# A nanobody against Nocardia thioredoxin

The target is thioredoxin from Nocardia: MSGTLKDVTGASFEREIERSERPVLVLFWAAWDGWAEYQAVLGEVVAGYRGKVDGCRINADEHADTAAKCGVRALPTLVLFDRGVWVAQKPGVRTKEQLIAFIDQHL

The starting binder is a 115-residue nanobody (VHH): QVQLQESGGGLVQAGGSLRLSCAVSGITVSEYMMYWYRQAPGKQRELVAIINTAGLKSYADSAKGRFTISRDNTKNTVYLQMDNLKPEDTAVYYCNADDAFDDYWGQGTQVTVSS

In silico complex, binder last:
Amino acid sequence: MSGTLKDVTGASFEREIERSERPVLVLFWAAWDGWAEYQAVLGEVVAGYRGKVDGCRINADEHADTAAKCGVRALPTLVLFDRGVWVAQKPGVRTKEQLIAFIDQHL
Amino acid sequence: QVQLQESGGGLVQAGGSLRLSCAVSGITVSEYMMYWYRQAPGKQRELVAIINTAGLKSYADSAKGRFTISRDNTKNTVYLQMDNLKPEDTAVYYCNADDAFDDYWGQGTQVTVSS
């Protein structure tokens, strides 16, 4: 079962991430990064965590200030927030198994 | 060419403190995700602390309130200050640098906490 990552912007960041009461897995991406299939894999993984972990994506070209505040330098990059607090991040593309391990390590 | 060299480990009494250092050459620490991990005998390696390129920090539950990760960009060095040490903190501690392309590890430094 696959899911679609919700688009979050600099304007919605506070509401969707900082004020979330659950962990949020955030993908920072850009159209030029060439990893559209990775987003689909991520959506599938997050769907397996329904009710436990939310997923979203932030276009780093359109929201460069937000990416910089989160310490995002390379794209794509995953960042995990828990109840508004930065917990961990992983730059680059990860396998489905690595994504599951990354999430589980921080629950 | 890239080297991560841990130091500062040793034998310490419970309740004591140690400061671990990870001196890095060949890369710039402020451009990498920097981690401390530890591995005790017979256990899997576990994450201890993270500092990202923006200086945001995170800690494992076992380390919160006792350990502090920091970075000195002028010395290209990452530190782990460990206070109120417990026998359960006995492990080899490893420094790790990661970005989208590269994943570098040090050889580790032994920390032994006696009761």
């Amino acid at each position: 079962m696959s899911g679609t990552l919700k688009d979050v912007t600099g304007a919605s960041f506070e509401r969707e991430i900082e004020r979330s009461e659950r962990p949020v897995l955030v993908l920072f991406w850009a159209a030029w990064d060439g990893w559209a299939e990775y987003q689909a894999v991520l959506g599938e993984v997050v769907a397996g965590y329904r009710g436990k972990v939310d997923g979203c994506r932030i276009n780093a070209d359109e929201h460069a200030d937000t990416a910089a505040k989160c310490g995002v330098r390379a794209l794509p990059t995953l960042v995990l927030f828990d109840r508004g607090v930065w917990v961990a991040q992983k730059p680059g593309v990860r396998t489905k198994e690595q994504l599951i391990a990354f999430i589980d390590q921080h629950l | 060419q890239v080297q991560l060299q841990e130091s500062g480990g040793g034998l310490v009494q419970a309740g004591g403190s140690l400061r671990l250092s990870c001196a890095v050459s060949g890369i710039t620490v402020s451009e990498y995700m920097m981690y401390w991990y530890r591995q005790a005998p017979g256990k899997q390696r576990e994450l201890v602390a993270i500092i990202n390129t923006a200086g945001l920090k995170s800690y494992a539950d076992s380390a919160k309130g006792r350990f502090t990760i920091s970075r000195d960009n002028t010395k290209n060095t990452v530190y782990l200050q460990m206070d109120n040490l417990k026998p359960e903190d006995t492990a080899v501690y490893y420094c790790n640098a990661d970005d989208a392309f590269d994943d570098y590890w040090g050889q580790g430094t032994q920390v032994t906490v006696s009761s």

The site on the target comprises a strand running from W86 to P91, the helical residues A68, K69, C70, Q105 and H106, and the loop residues G71, R73, A74, G92 and R94. Numbering is sequential along each chain and follows no antibody scheme.

Every structure and binding outcome described here is computed rather than measured. A script chooses the substitutions, and each variant is made from, and compared with, the best design so far, called the incumbent. The first incumbent is the starting nanobody, which has no reliably predicted position on the target.

## 1. L56F

L56F is a predicted loser for binding the target. The substitution replaces a branched aliphatic side chain in the binder's second complementarity-determining region (CDR2) with a larger aromatic one. Neither design can be placed reliably, so no contact accounts for the loss.

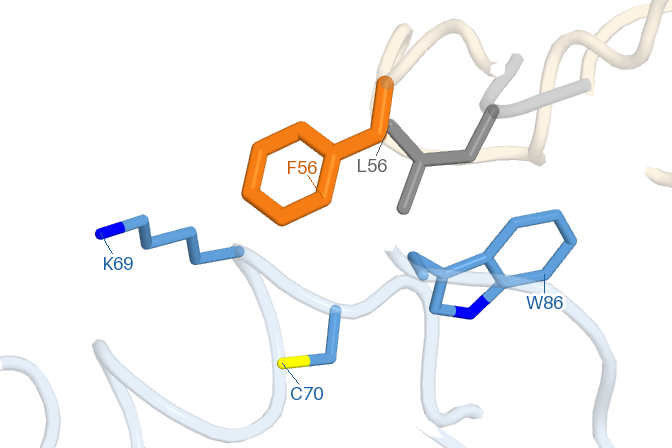
L56F is shown with the old side chain in gray, the new one in orange, and target residues K69, C70 and W86 in blue. Here and below, any dashes link polar atoms that lie close in one sampled model; some don't hold up in repeat predictions, and the text doesn't count them.

## 2. D98F

Carrying D98F, the nanobody is predicted to bind worse than the incumbent. CDR3 gives up a negative charge and gains an aromatic ring. The added nonpolar surface does not settle the binding geometry, and the cause of the decline remains open.

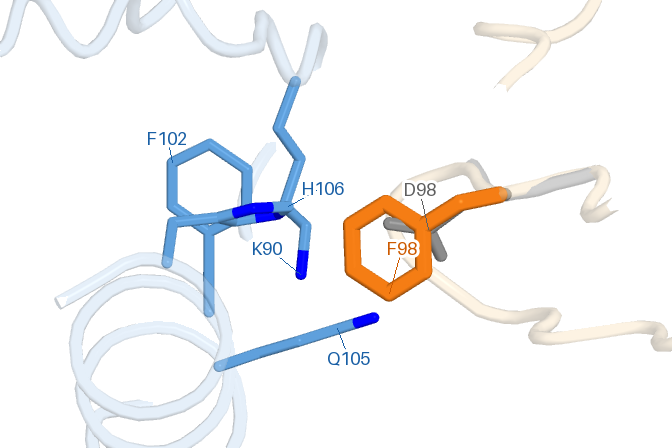
D98F is shown with target K90, F102, Q105 and H106, the old binder laid onto the new pose.

## 3. N52P+L56V

For N52P+L56V, the computed verdict is an impaired binder. Both substitutions lie in CDR2: proline removes a hydrogen-bonding amide and restricts the backbone, while valine shortens a nonpolar side chain. The placement stays uncertain, and the two effects cannot be separated.

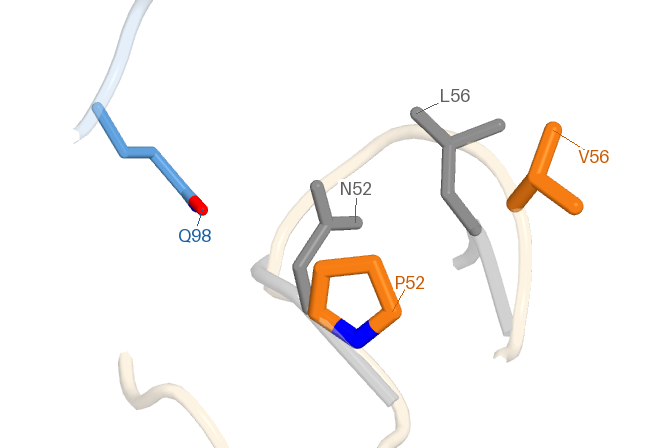
N52P+L56V is shown with target Q98, the old binder laid onto the new pose.

## 4. L56K

Once L56K is introduced, the modelled interaction weakens. A flexible, positively charged side chain replaces the CDR2 leucine. Lysine is generally costlier to bury, but without a trustworthy complex that explanation is conjecture.

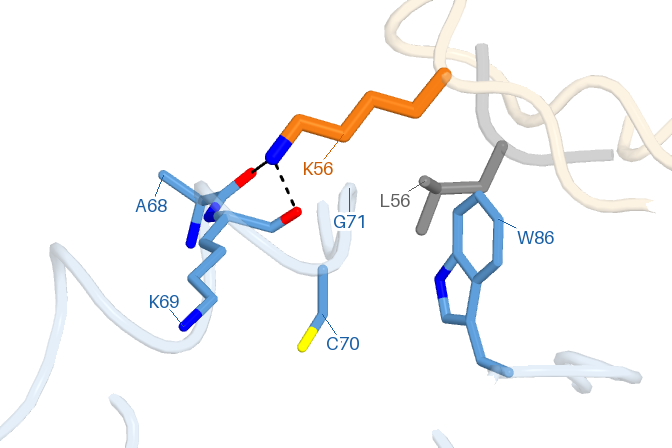
L56K is shown with target A68, K69, C70, G71 and W86.

## 5. Y35F

The Y35F variant seems, by prediction, to bind less strongly than the incumbent. This CDR1 position keeps its ring and loses only a hydroxyl. The hydroxyl may therefore be useful, although neither design docks definitely enough to reveal a partner for it.

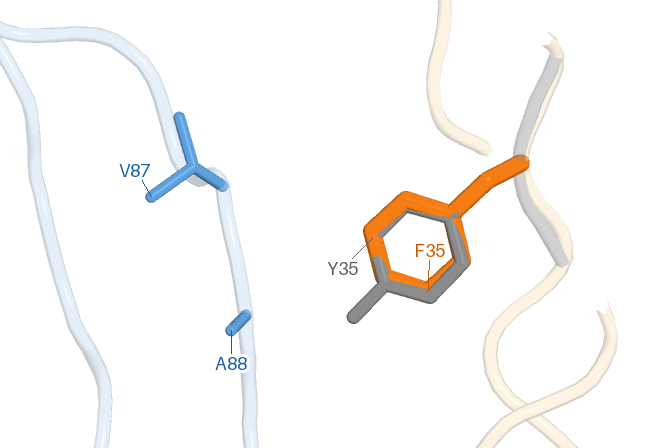
Y35F is shown with target V87 and A88, the old binder laid onto the new pose.

## 6. M33L

Placed in the incumbent, M33L appears favorable to predicted binding, and it is carried forward. The nanobody now adopts a well-defined position, with L33 of CDR1 resting against Q89 and P91 on the target strand. Methionine and leucine are both nonpolar and similar in size, so the gain plausibly comes from shape: leucine is branched and has less flexibility to lose on binding.

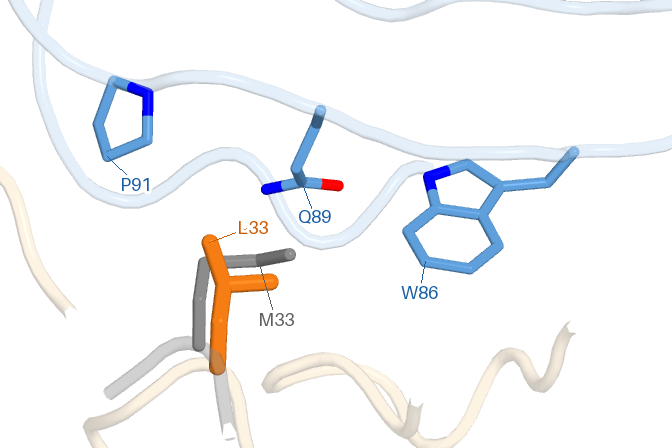
M33L is shown with target W86, Q89 and P91.

## 7. L33Q

L33Q is a loser for predicted binding, and by a wide margin. Where leucine lies against target Q89 and P91, glutamine leaves the whole complex ill-defined. Like the original methionine it is longer and more flexible than leucine, and its polar amide is probably a poor partner for a proline ring.

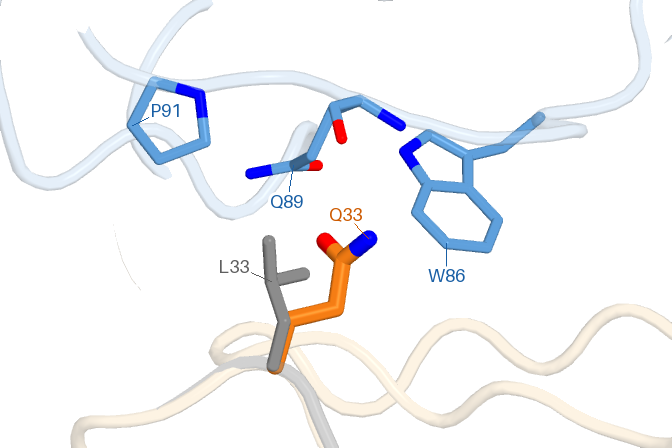
L33Q is shown with target W86, Q89 and P91, the variant laid onto the earlier design's pose.

## 8. T53L+A100L

Carrying T53L+A100L, the nanobody is expected to bind better than the incumbent, and both substitutions are kept. In CDR2, T53 hydrogen-bonds to the backbone of target G71 and touches target R73; L53 gives up the bond and lies against both residues. In CDR3, A100 meets only target P91, whereas L100 also reaches target A74. Binder E31 gains a salt bridge to target R73 as well. Broader nonpolar contact may underlie the improvement, but neither substitution can be credited alone.

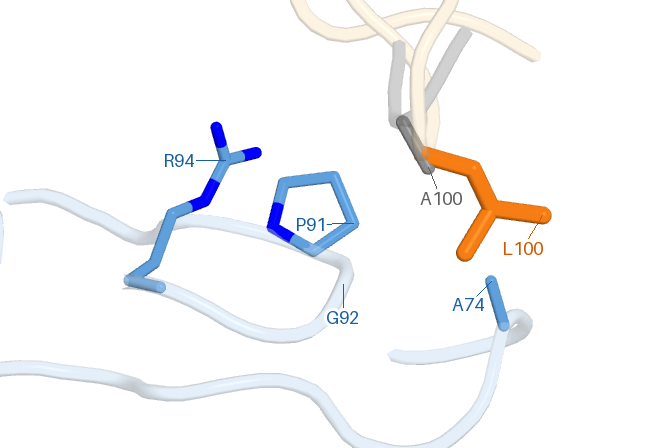
A100L is shown with target A74, P91, G92 and R94.

## 9. D99F

For D99F, the computed verdict is an improved binder, which becomes the incumbent. D99 in CDR3 forms a salt bridge with target R73, while F99 spreads across target R73, A74 and P91. Elsewhere, binder E31 loses its packing and salt bridge with R73, and binder L53 parts from target G71. In this background the ring's contacts apparently outweigh those losses, perhaps because surface ion pairs compete with water and often yield little net energy.

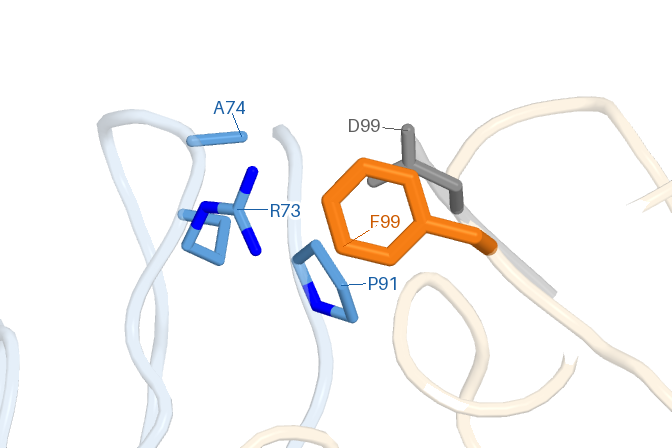
D99F is shown with target R73, A74 and P91.

## 10. L56F

Once L56F is introduced into the present incumbent, the predicted interaction weakens, as it does in the starting design. Leucine and phenylalanine both sit against target C70 and W86, so the larger CDR2 side chain finds no new partner. The contacts do not explain the loss, though the rigid ring may fit less comfortably.

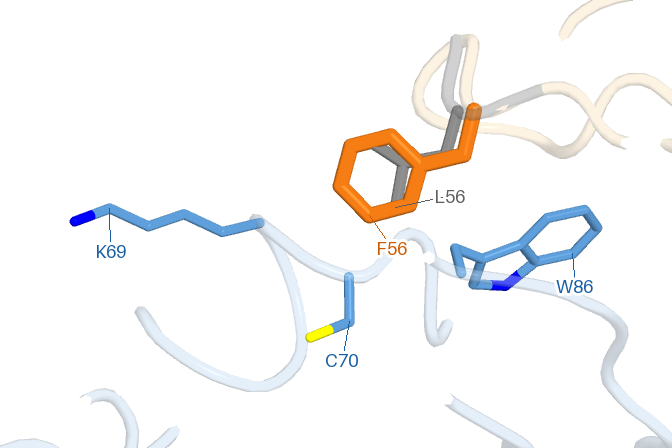
L56F is shown with target K69, C70 and W86.

## 11. L100E

The L100E variant seems, as modelled, to bind far less strongly than the incumbent. The CDR3 leucine covers target A74 and P91, which glutamate only grazes. Those nonpolar side chains offer a carboxylate nothing in exchange for its bound water, a likely reason that the charge is poorly tolerated even at a site containing arginines.

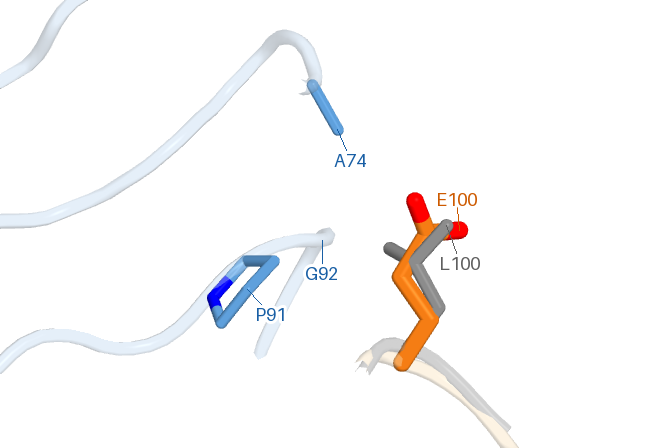
L100E is shown with target A74, P91 and G92.

## 12. Y35Q+L56V

Placed in the incumbent, Y35Q+L56V appears strongly unfavorable to computed binding. Beforehand, Y35 in CDR1 brushes target Q89, and L56 in CDR2 rests on target C70 and W86. Afterward, the nanobody has no dependable placement. Losing the ring, shortening the leucine, or both could be responsible.

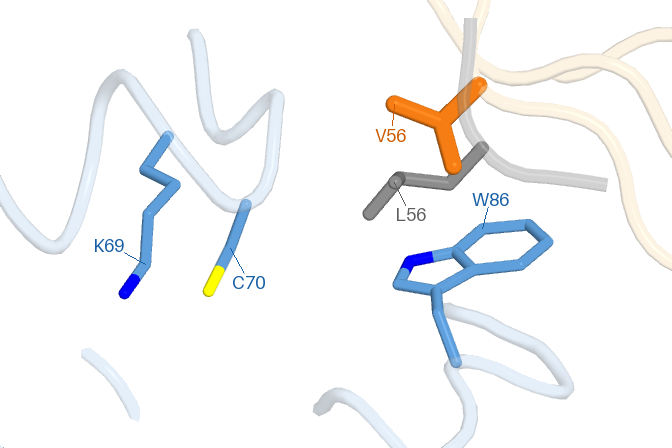
L56V is shown with target K69, C70 and W86.

## 13. Y35E

Y35E is a heavy loser for predicted binding. Tyrosine makes only glancing contact with target Q89, and glutamate holds no lasting contact at all. In addition, binder L33 comes away from target P91. This suggests that Y35 supports its CDR1 neighbor and matters more than its own slight contact implies, although the new charge may also contribute.

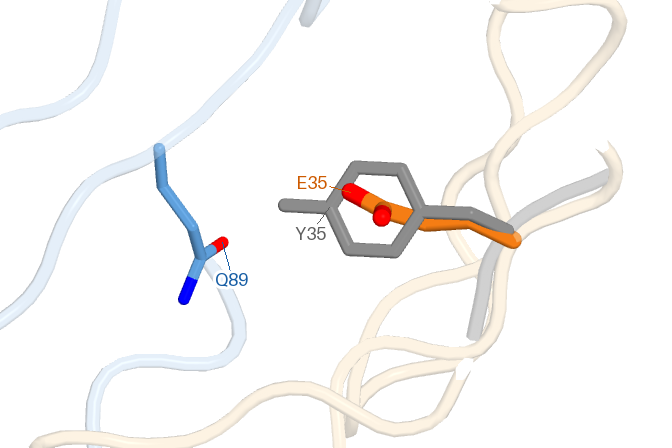
Y35E is shown with target Q89.

## 14. N52D+L53A

Carrying N52D+L53A, the nanobody is predicted to bind far worse than the incumbent. In CDR2, N52 hydrogen-bonds to the target's C70 backbone and to its Q89 while lying against its W86, and L53 leans on target R73. The variant docks differently, with neither new residue steadily engaged. Aspartate lacks asparagine's side-chain hydrogen-bond donor and alanine lacks leucine's reach, so either could undermine the original arrangement.

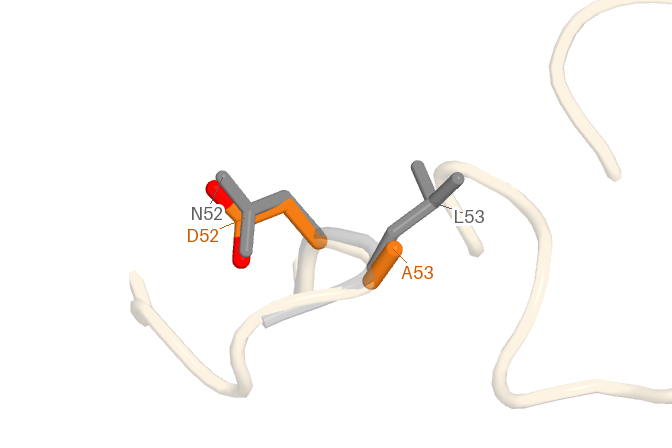
N52D+L53A is shown with the old binder laid onto the new pose and no target residue near enough to draw.

## 15. F99M+L100F

For F99M+L100F, the computed verdict is an impaired binder. In CDR3, M99 keeps contact with target P91 but gives up target R73 and A74. F100 retains the leucine's partners, target A74 and P91, and adds target G92. Moving the ring one position along the loop seems to give a poorer overall fit, though the share of each substitution is unknown.

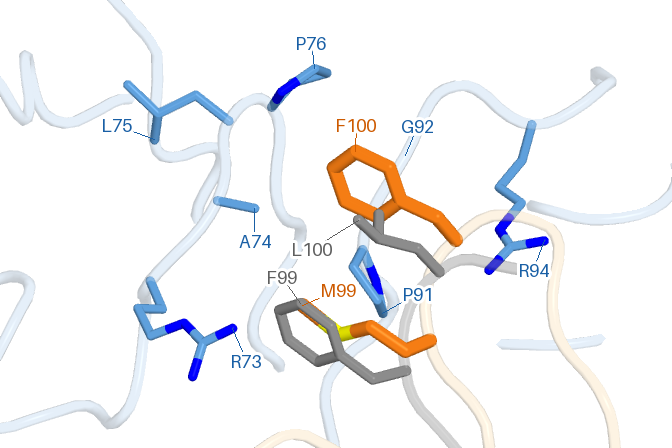
F99M+L100F is shown with target residues including R73, A74, P91 and G92.

## 16. L53H

Once L53H is introduced, the modelled interaction weakens sharply. Histidine keeps the CDR2 leucine's contact with target R73 and adds target G71, so the contacts alone do not explain the result. One possibility is that a rigid, polar imidazole sits badly beside the arginine, where leucine and the smaller threonine are both accommodated.

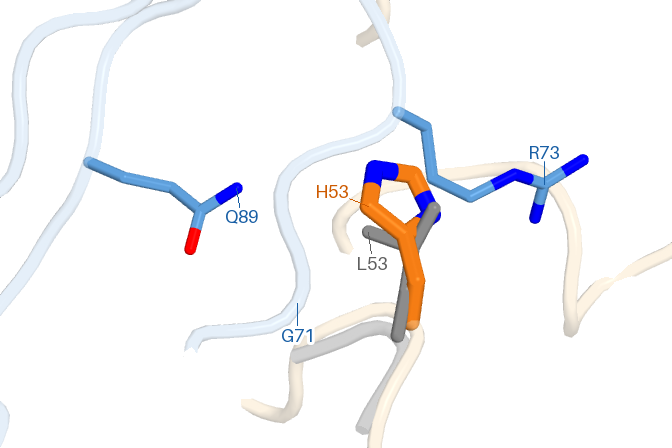
L53H is shown with target G71, R73 and Q89.

## 17. D98E

The D98E variant seems, by prediction, to bind more strongly than the incumbent, and takes its place. D98 in CDR3 has no stable partner on the target, whereas E98 forms a salt bridge with target K90. The charge is unchanged, so the benefit probably lies in reach: an extra methylene brings the carboxylate within range of the lysine.

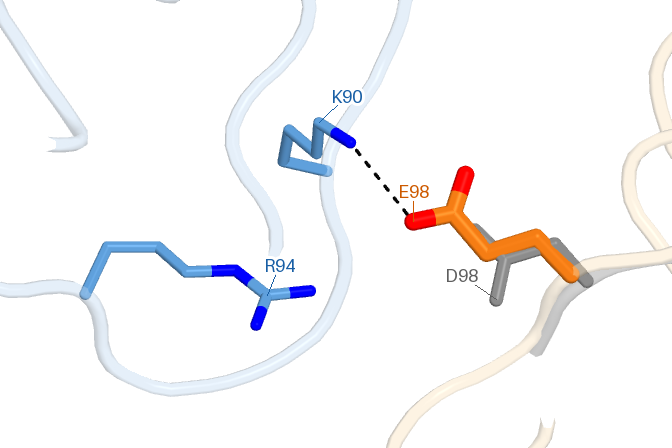
D98E is shown with target K90 and R94.

## 18. F99D

Placed in the incumbent, F99D appears inconsequential for predicted binding, and F99 stays. The CDR3 ring's packing against target R73, A74 and P91 gives way to faint contact with R73 and P91. Meanwhile, binder E31 regains packing with target R73, and binder L53 with target G71, which may compensate. The advantage of phenylalanine in variant 9 thus seems to depend on context, since it is no longer evident beside binder E98.

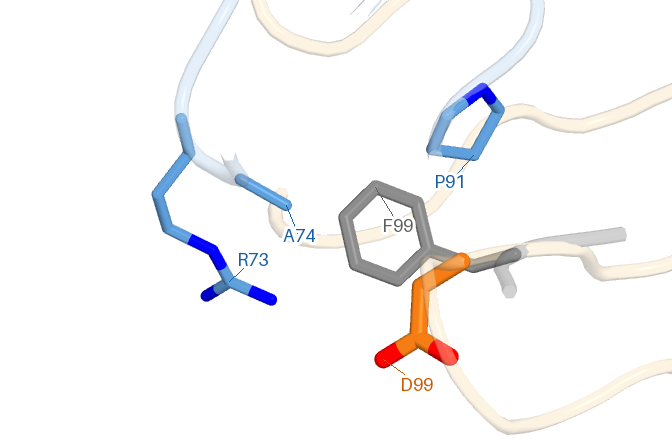
F99D is shown with target R73, A74 and P91.

## 19. S58M

S58M is a loser for computed binding, by a large margin. S58 in CDR2 lies against target W86 and V87 and hydrogen-bonds to the V87 backbone. Methionine keeps both neighbors but loses the bond. A small polar residue probably suits this close approach to the strand better than a long nonpolar one.

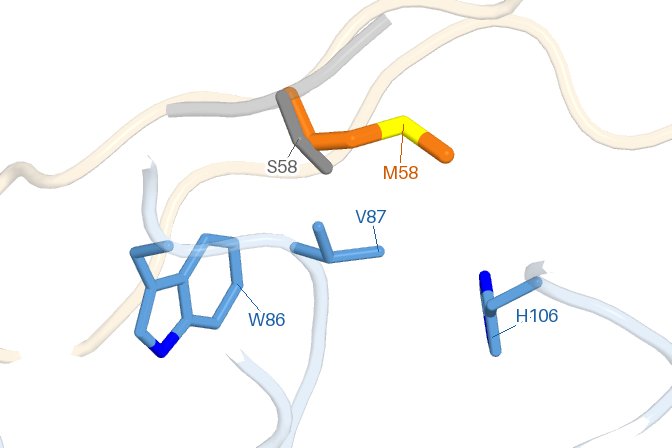
S58M is shown with target W86, V87 and H106.

## What the target asks of a binder

The best design is variant 17, which carries M33L+T53L+D98E+D99F+A100L. It is predicted to bind far better than the starting nanobody, through a confidently modelled interface.

Its sequence is: QVQLQESGGGLVQAGGSLRLSCAVSGITVSEYLMYWYRQAPGKQRELVAIINLAGLKSYADSAKGRFTISRDNTKNTVYLQMDNLKPEDTAVYYCNAEFLFDDYWGQGTQVTVSS

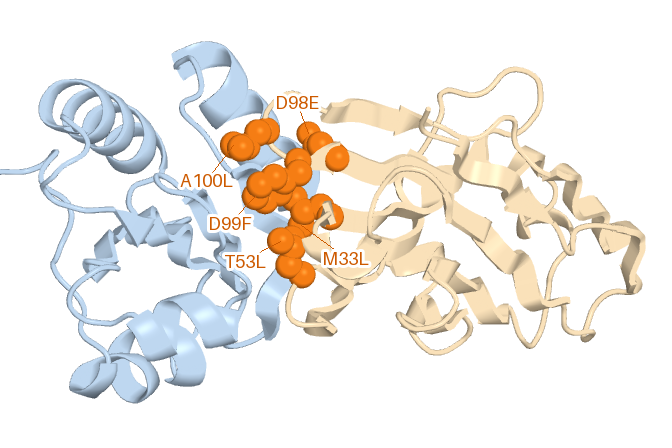
The whole final complex is shown with the target in pale blue, the binder in pale orange, and the side chains that differ from the start as orange spheres.

The predictions favor nonpolar cover for target P91 and A74. Leucine suits binder position 33, against target Q89 and P91, and position 100, against target A74 and P91; glutamine at the first or glutamate at the second is very costly. Binder F99 joins this cluster, although aspartate serves about equally once E98 is present. At binder position 98, the preference is for an acid long enough to reach target K90.

Around target W86, the predictions favor keeping the original CDR2 contacts. Binder I50, which is never varied, lies against target W86 and A88, and binder L56 against target C70 and W86. Among these aliphatic residues, the small polar N52 and S58 supply hydrogen bonds to the target backbone. Binder position 53, beside target R73, does much better with leucine than with histidine, and position 35 is best left as tyrosine despite its light contact.

The predictions disfavor an aromatic ring at binder position 56, a long side chain at 58 that forfeits the backbone hydrogen bond, and an acid at 35 or 100, where it finds no charged partner. They favor side chains matched in length, shape and polarity to the surface they face, even where another choice would touch more of the target.